Mutating a minibinder against integration host factor

The target was integration host factor from Rhodococcus qingshengii.

Target sequence: MAFPVQTVEQRTVSLSRAIEVRKLRSVLLSSVRSGKMTVPELFVRSSVDEVVRKTKVSTLIHALPGFSAESATALIENLCIPDSRRVGGLNRFQREALIAALVDP

Starting binder: QQEEEEEEEEEFIEDLILKILNILHKILNIVEKLHKEFGSGALQKQITILNIIWYKLMSFIKQDDEDFLEALLNQ

Predicted structure:
Amino acid sequence: MAFPVQTVEQRTVSLSRAIEVRKLRSVLLSSVRSGKMTVPELFVRSSVDEVVRKTKVSTLIHALPGFSAESATALIENLCIPDSRRVGGLNRFQREALIAALVDP
Amino acid sequence: QQEEEEEEEEEFIEDLILKILNILHKILNIVEKLHKEFGSGALQKQITILNIIWYKLMSFIKQDDEDFLEALLNQ
């Protein structure tokens, strides 16, 4: 029926924030690729960092050293985590299972 | 190789969408000003369509995924 309509000011802020979030996510994923950020550290950061919380689990796993898109998808499927799930949407069981799977591959 | 090409295509598409959003923002600002001056029903229809496009593109860029869209569609 009707979609949310934003003011000029709201659109300006929304676009600026979207651009900023994309830059911050690129930096985050770079730190994961280089090994400077571990998965347990990401879960700790997710409590205070919206960019971490809203990152897809599949994207995060694919960024880890040694993972392909295929192996990242396979891992997530084995843990029964939906492909669209974001870090902030993982419960404690899923977080522990993911960490355990990454330590003992 | 295929994974690298797909990743590059996604980055290109996202960059293009950001450019479209910037242009759309400018168009909306102009059309809304004209609507206030003329009050035309045709401008209201255009504003509605442009806002729908803005919303969908913005949702894609923010990576608002199935959970958000499912909640919206189930209203």
């Amino acid at each position: 029926m009707a979609f949310p309509v934003q003011t000029v000011e709201q659109r300006t802020v929304s676009l600026s924030r979207a651009i900023e979030v994309r830059k911050l996510r690129s930096v985050l994923l770079s730190s994961v690729r280089s090994g400077k950020m571990t998965v347990p550290e990401l879960f700790v950061r997710s409590s205070v960092d919206e960019v971490v919380r809203k990152t897809k689990v599949s994207t995060l796993i694919h960024a880890l050293p040694g993972f392909s898109a295929e192996s990242a998808t396979a891992l997530i499927e084995n843990l029964c985590i939906p492909d669209s799930r974001r870090v902030g949407g993982l419960n404690r069981f899923q977080r522990e299972a993911l960490i355990a799977a990454l330590v003992d591959p | 190789q295929q994974e690298e090409e797909e990743e590059e295509e996604e980055e290109f598409i996202e960059d293009l969408i950001l450019k479209i959003l910037n242009i759309l923002h400018k168009i909306l600002n102009i059309v809304e000003k004209l609507h206030k001056e003329f009050g035309s029903g045709a401008l209201q229809k255009q504003i509605t369509i442009l806002n729908i496009i803005w919303y969908k593109l913005m949702s894609f860029i923010k990576q608002d995924d199935e959970d958000f869209l499912e909640a919206l569609l189930n209203q």

All structures and binding changes here come from a computer model's assessment of each variant's interface, not from measurement.

Trial 1. The starting binder, the first baseline, received E14→H + I61→A + E66→S. E14 in helix 1 had formed a salt bridge with the target's R22, I61 had grazed its A18, and loop residue E66 had no steady contact. The change was predicted to be neutral for binding, so the baseline stayed. H14 still rested against R22, A61 lost contact, and S66 brushed the target's K56. That salt bridge appeared dispensable, perhaps because the binder's D15 also paired with R22.

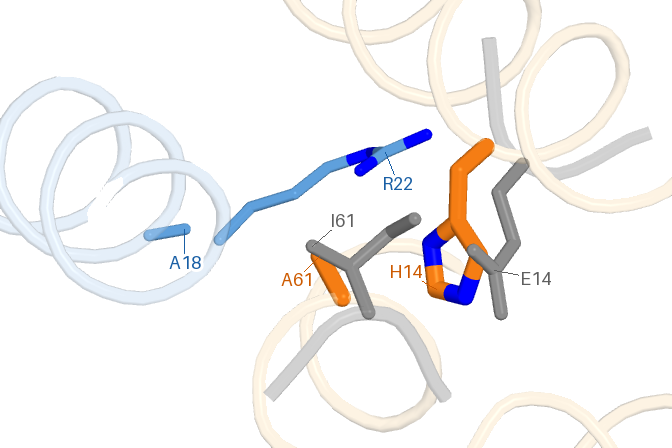
E14→H and I61→A beside the target's A18 and R22, with old side chains gray, new ones orange and target residues blue. Each close-up shows one of several predicted models, with close polar atoms joined by dashes; only those that persist from model to model count as bonds in the text.

Trial 2. In N22→T + N51→Q + D67→S, N22 had grazed the target's L15, N51 in helix 2 had grazed its V5, Q6 and R11, and D67 had no steady contact. The predicted effect was favorable, and all three mutations entered the baseline. Q51 packed against F3 and V5 in the target's N-terminal loop, while contacts at the other two positions were unchanged. Glutamine's extra methylene may have supplied useful reach, though it was not tested alone.

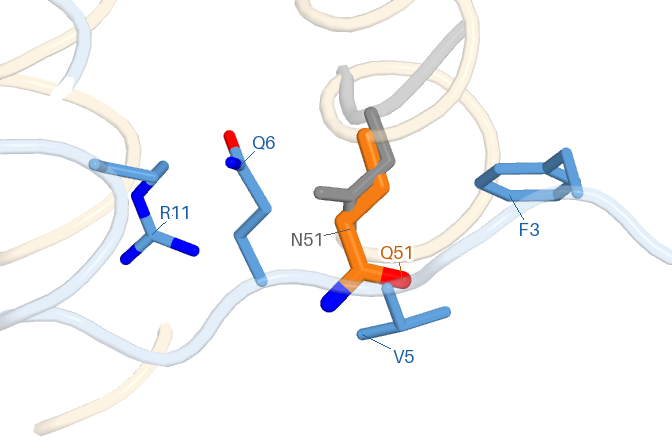
N51→Q with the target's F3, V5, Q6 and R11.

Trial 3. E11→Y + L18→D + H25→V all fell in helix 1. E11's backbone had hydrogen-bonded to the target's R22, and L18 had packed against that arginine. H25 had lain against the target's R11, T12 and L15, hydrogen-bonding to T12. These mutations greatly weakened predicted binding, and no reliable complex emerged. Valine probably could not cover the ring's footprint, and aspartate removed a nonpolar surface.

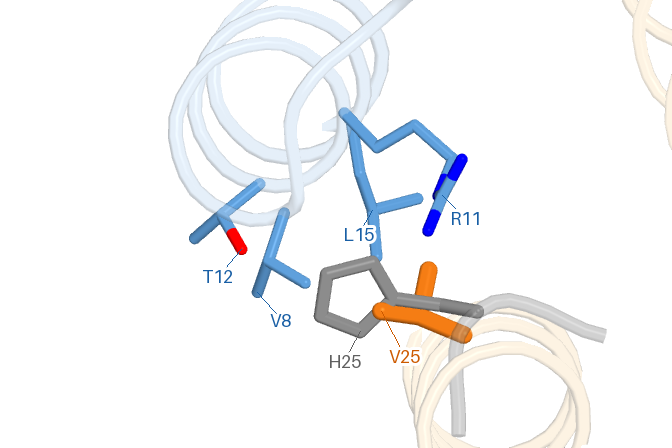
H25→V with the target's V8, R11, T12 and L15.

Trial 4. Next came E7→H + E11→N + Q63→D. E7 had brushed the target's T59 and H62, while the backbones of E11 and Q63 had hydrogen-bonded to its R22 and R86, respectively. Predicted affinity held steady, and the baseline was retained. H7 packed against H62, N11 only skimmed R22, and D63 formed salt bridges with the target's R25 and R86. Exposed ion pairs may barely repay the cost of shedding water.

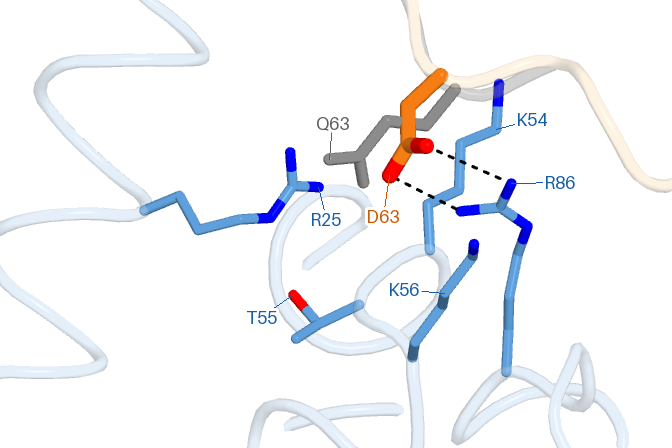
Q63→D with the target's R25, K54 and R86.

Trial 5. In E3→R + L28→W + I52→P, E3 had no steady contact, L28 in helix 1 had packed against the target's R11, and I52 against its F3. The variant was expected to fall far behind the baseline. It had no dependable binding mode. Proline could have distorted helix 2, and tryptophan could have crowded R11.

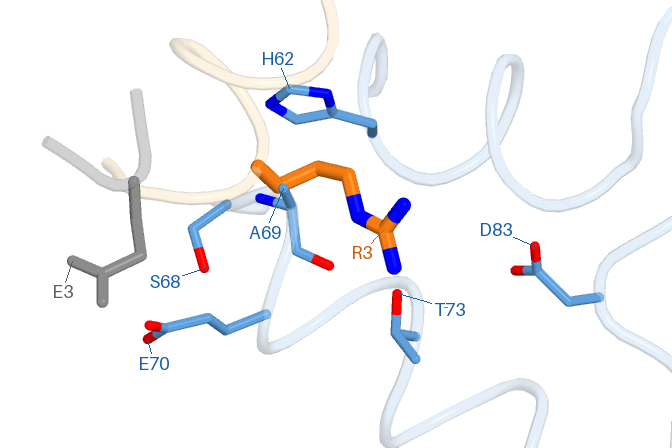
E3→R, with the variant laid onto the earlier design's pose, near the target's H62, A69 and E70.

Trial 6. L18→W + H25→Q + Q51→M altered the side chains facing the target's R22, its R11/T12/L15 patch and its F3/V5 pair, respectively. Computationally, this binder bound far less favorably than the baseline and could not be placed with confidence. Glutamine can hydrogen-bond but lacks histidine's flat ring, which may have mattered. As in trial 3, however, position 18 changed too, so the causes could not be separated.

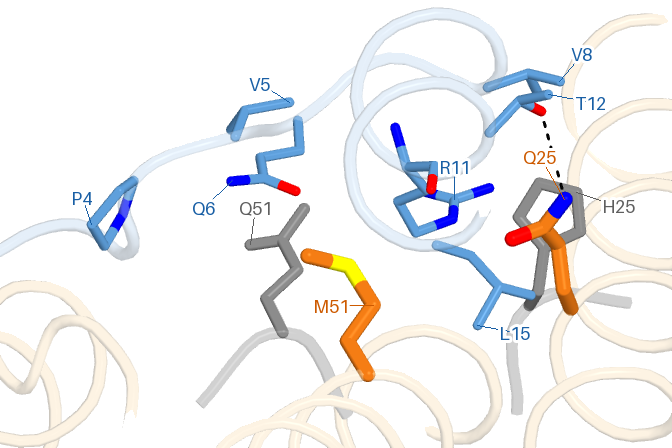
H25→Q and Q51→M with the target's V5, R11, T12 and L15.

Trial 7. In N29→F + I52→R + Q63→Y, N29 had packed against the target's V8 and hydrogen-bonded to its R11, I52 had contacted its F3, and Q63's backbone had bonded to its R86. The change was predicted to hurt binding. F29 kept V8 but lost the hydrogen bond, R52 still touched F3, and the binder's H25 lost the target's L15. Y63 kept the backbone bond and reached the target's E50 and K54, and D64's backbone also bonded to R86. These additions apparently could not offset the losses along helix 1.

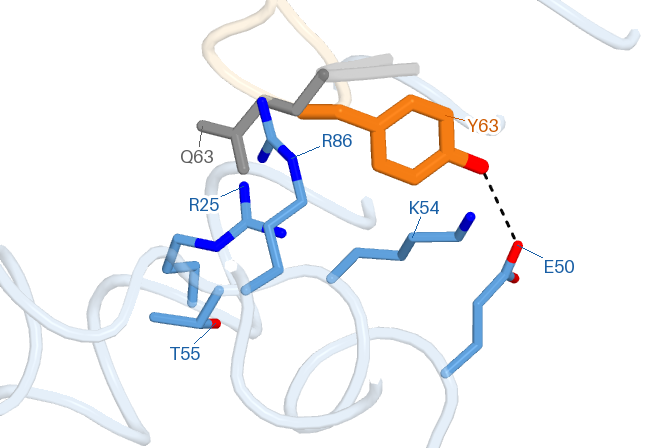
Q63→Y with the target's E50, K54 and R86.

Trial 8. L28→E + N29→F + D65→E replaced two neighbors of the target's R11, along with an aspartate that had grazed its R86. The predicted effect was strongly unfavorable, leaving no credible pose. F29 had still allowed docking in trial 7, which cast suspicion on the new glutamates. Although E28 could in principle pair with R11, leucine's nonpolar packing probably suited that spot better.

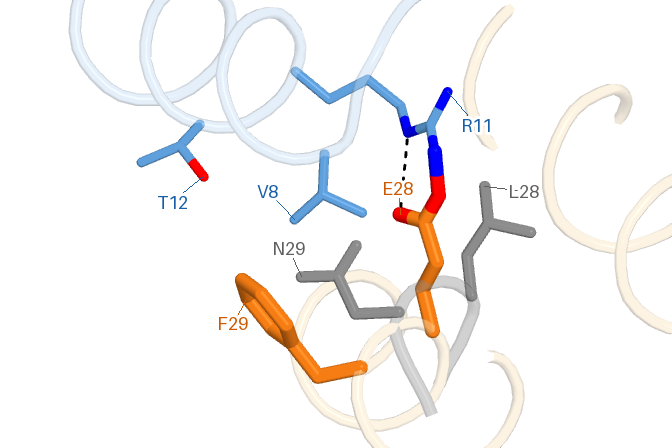
N29→F and L28→E with the target's V8, R11 and T12.

Trial 9. In E3→S + W54→E + Q63→E, E3 had no steady contact and Q63 had its backbone bond to the target's R86. W54 in helix 2 had hydrogen-bonded to the target's Q6 and packed against its R11 and L15. The mutations sharply weakened modelled binding, and the complex became uncertain. Since position 63 had already tolerated an acid, replacing the large aromatic with a charge was the likeliest cause.

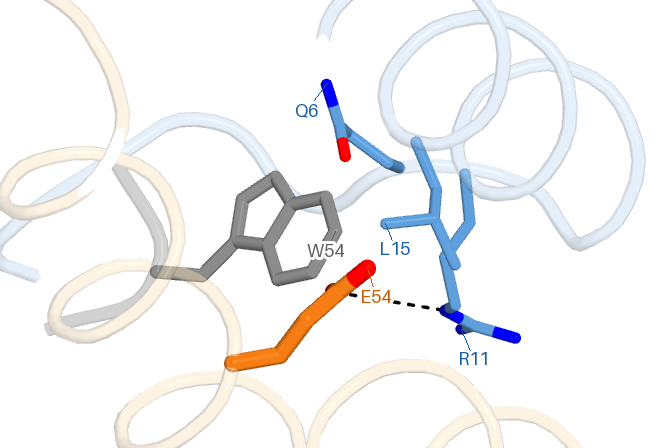
W54→E with the target's Q6, R11 and L15.

Trial 10. E3→Q + E7→A + E32→T removed three acids. E3 had no steady partner, E7 had skimmed the target's T59 and H62, and E32 had formed a salt bridge with its R11. Predicted affinity was about the same, so the baseline stood. T32 lost contact, A7 grazed H62, and Q3 packed against the target's E70 and bonded to its backbone. The binder's H25 and Q63 gained hydrogen bonds to the target's R11 and R86, respectively, perhaps compensating for the lost bridge.

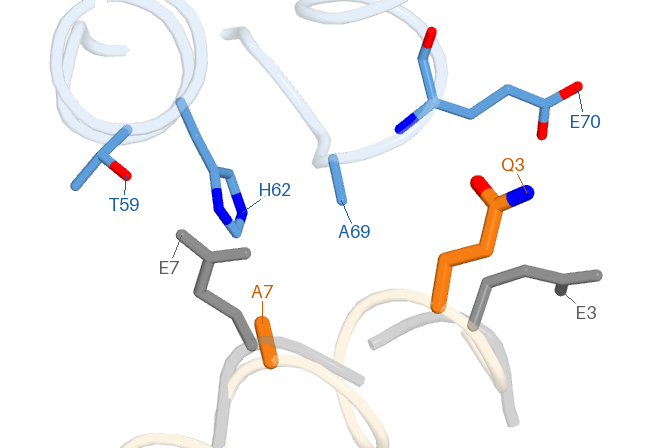
E3→Q and E7→A with the target's T59, H62, A69 and E70.

Trial 11. In L28→Y + E32→Y + D64→E, L28 and E32 had both engaged the target's R11, and D64 had brushed its R86. The variant was predicted to finish well behind the baseline, with no trustworthy pose. Because E32 had just proved replaceable, losing L28 or crowding R11 with two rings seemed the better explanation.

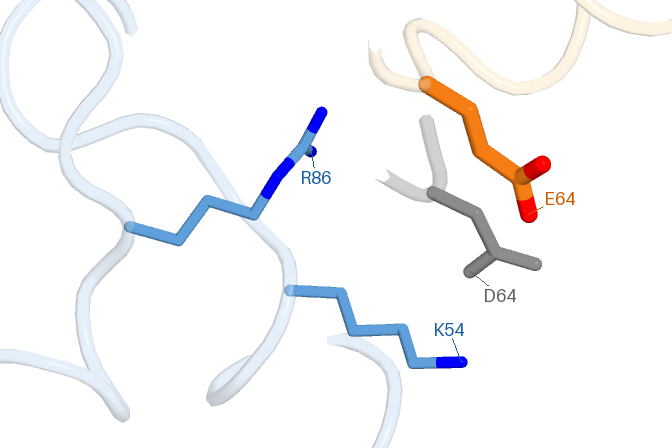
D64→E with the target's K54 and R86.

Trial 12. L18→V + T22→V + L28→V changed helix 1 residues that had touched the target's R22, L15 and R11, respectively. In the model, this binder bound less favorably than the baseline. The valines retained those contacts, V18 added the target's I19, and the binder's L21 met L15, although Q51 lost the target's V5. The contacts gave no clear explanation, but valine's shorter reach and poor helix propensity may have contributed.

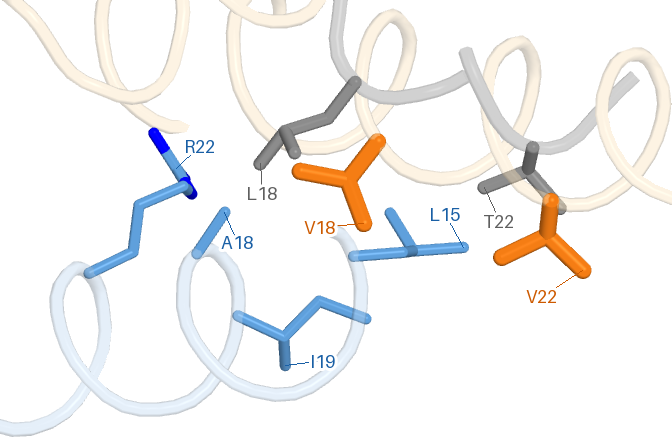
L18→V and T22→V with the target's L15, A18, I19 and R22.

Trial 13. In Y55→F + D65→Q + E66→G, Y55 had packed against the target's F3 and P4, D65 at the end of helix 2 had grazed its R86, and E66 had no steady contact. The change was predicted to help binding greatly, and this variant became the baseline. The pose shifted, with Q65 packing against the target's A18 and V21 and hydrogen-bonding to the A18 backbone. F55 kept tyrosine's contacts, and G66 brushed the target's K54 and R86. The binder's L18 gained A18 and D64's backbone bonded to R86, while E14 lost its salt bridge. A neutral amide plausibly suited this small nonpolar patch, and glycine may have eased the adjoining turn.

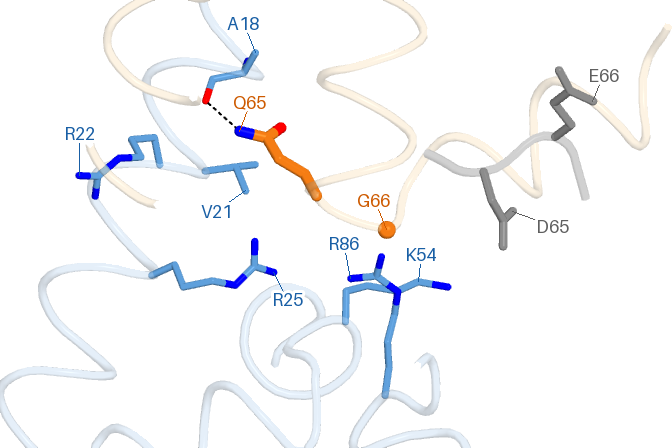
D65→Q and E66→G, with the old binder laid onto the new pose, near the target's A18, V21, K54 and R86.

Trial 14. In E6→K + E7→P + K62→Y, neither glutamate had a steady contact, and K62 in helix 2 had grazed the target's S14. The computed effect was very unfavorable. K6 remained free, P7 met the target's H62, and Y62 bonded to the S14 backbone. The binder's E11 gained a backbone bond and Q63 rearranged its hydrogen bonds, but L18 and M58 lost the target's A18 and L15, respectively. Proline or the bulky tyrosine may have disturbed that central packing.

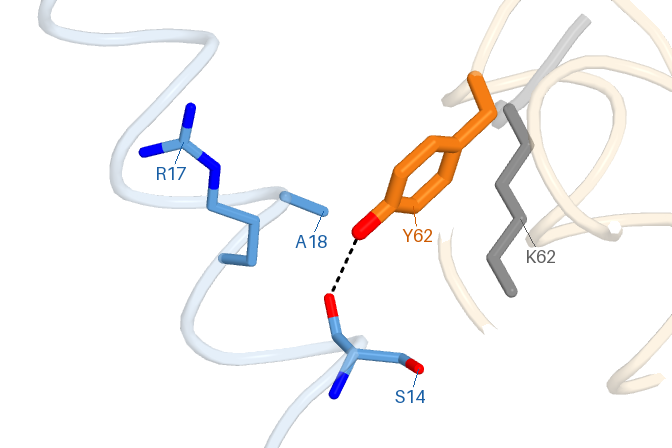
K62→Y with the target's S14, R17 and A18.

Trial 15. L28→E + I52→M + D64→Y changed residues that had packed against the target's R11, packed against its F3 and made a backbone bond to its R86, respectively. The mutations severely weakened predicted binding, and no convincing complex formed. The echo of trial 8 again implicated position 28, without isolating it.

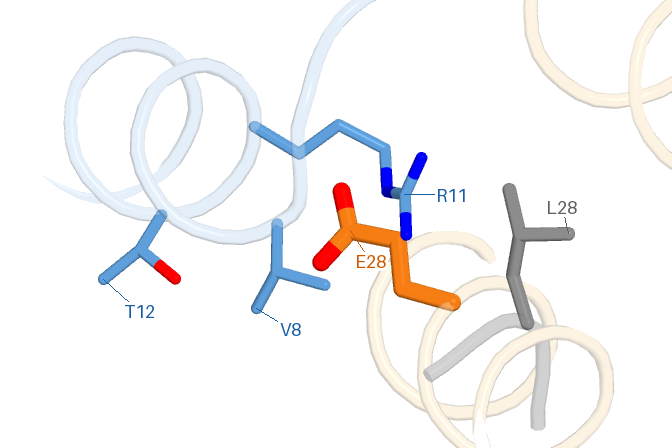
L28→E, with the variant laid onto the earlier design's pose, near the target's V8, R11 and T12.

Trial 16. In W54→F + D64→Q + F68→T, W54 had engaged the target's Q6, R11 and L15, D64's backbone had bonded to its R86, and F68 in helix 3 had no steady contact. Predicted affinity barely moved, and the baseline was kept. F54 retained only R11, Q64 merely brushed R86, and T68 stayed free. The binder's L21 picked up L15, while Q51 lost the target's V5. Set against trial 9, this suggested that an aromatic ring at 54 mattered more than the indole's hydrogen bond.

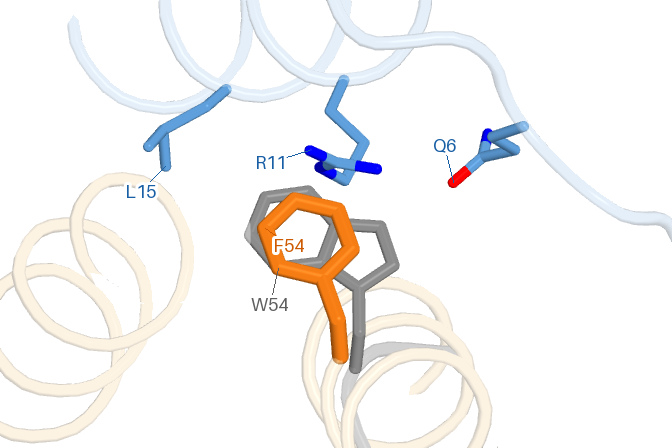
W54→F with the target's Q6, R11 and L15.

Trial 17. In E4→Q + D15→W + Q65→D, E4 had no steady contact, D15 had formed a salt bridge with the target's R22, and Q65 had engaged its A18 and V21. The variant was expected to trail the baseline by a wide margin. Q4 and D65 made no steady contact, and W15 only grazed R22, which the binder's E11 and E14 engaged instead. L18 lost A18 and D64 lost its backbone bond, undoing trial 13's gains. This supported a role for Q65, though losing D15 may also have been costly.

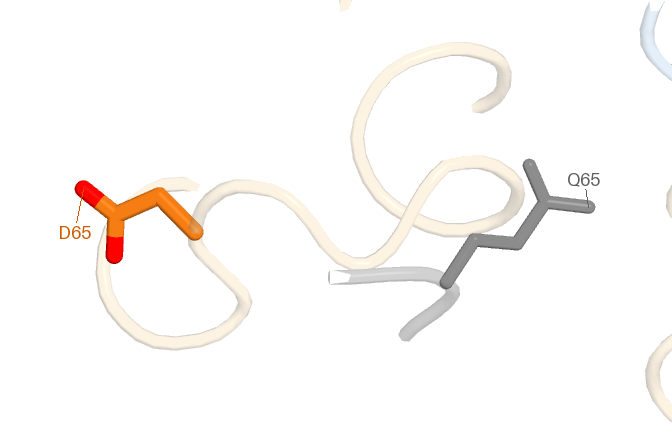
Q65→D, with the old binder laid onto the new pose and no target residue close enough to draw.

Trial 18. In K19→E + H25→F + D64→Q, K19 had no steady contact, H25 had covered the target's R11, T12 and L15 while bonding to T12, and D64's backbone had bonded to its R86. Computationally, this binder bound comparably to the baseline and did not replace it. F25 preserved the packing without the hydrogen bond, E19 stayed free, and Q64 skimmed R86. Given the valine and glutamine variants, a flat ring seemed to be what position 25 needed.

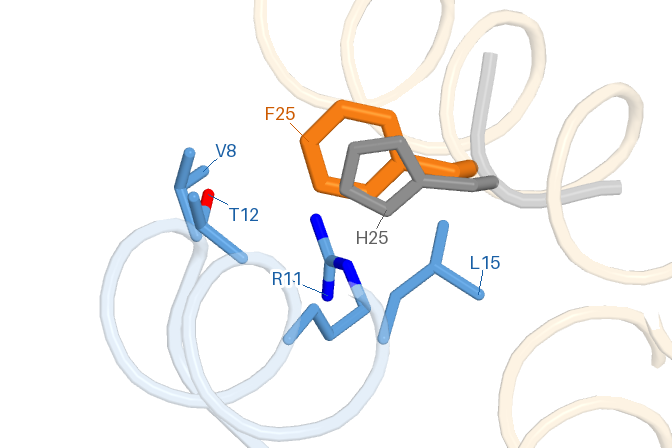
H25→F with the target's V8, R11, T12 and L15.

Trial 19. E4→L + L16→I + L34→A changed helix 1 residues with no steady target contact. The change was predicted to be neutral for binding, and the baseline stood. None of the replacements engaged the target, consistent with their lying outside the interface.

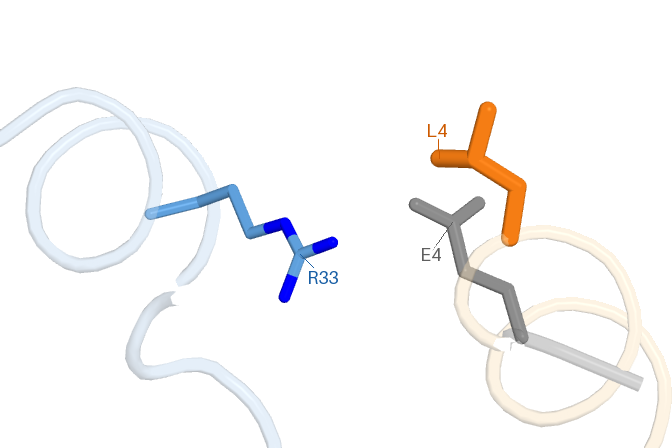
E4→L with the target's R33.

The best design came from trial 13 and was predicted to bind far better than the start, with a confidently modelled interface. It carried N22→T + N51→Q + Y55→F + D65→Q + E66→G + D67→S.

Final binder: QQEEEEEEEEEFIEDLILKILTILHKILNIVEKLHKEFGSGALQKQITILQIIWFKLMSFIKQDQGSFLEALLNQ

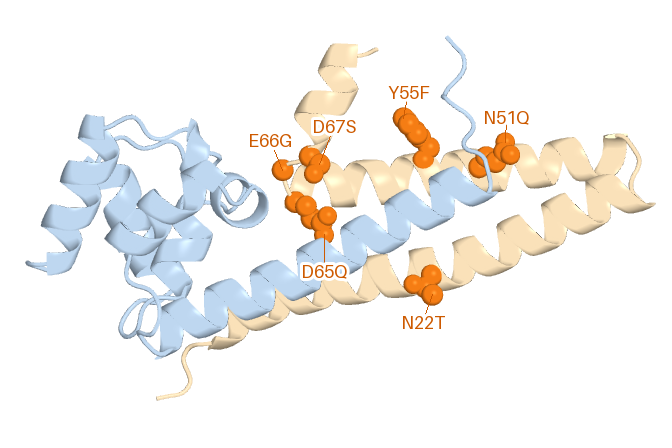
The whole final complex, with the target pale blue, the binder pale orange and side chains that differ from the start as orange spheres.

Mutations always came in groups, so the preferences of single positions remain inferences. The predictions favored a binder that covered the target's helix from V8 to R22 with close packing: rings at binder positions 25 (histidine or phenylalanine) and 54 (tryptophan or phenylalanine), leucines at 18 and 28, and M58 against the target's S14 and L15. On one side, the binder's Q51, I52 and F55 held the target's N-terminal loop around F3. On the other, they favored a neutral glutamine at 65, followed by glycine, against the target's A18 and V21.

Among polar contacts, the predictions supported keeping the binder's D15 on the target's R22 and N29 on its R11, whereas the salt bridges from E14 and E32 were expendable and new ones from position 63 brought no net gain. They disfavored every set that replaced L18, L28 or I52, removed the ring at 25 or 54, put an acid at 65 in a mutation, or introduced proline into a helix. Despite its many arginines, this target appeared to reward a well-fitted nonpolar surface more than added negative charge.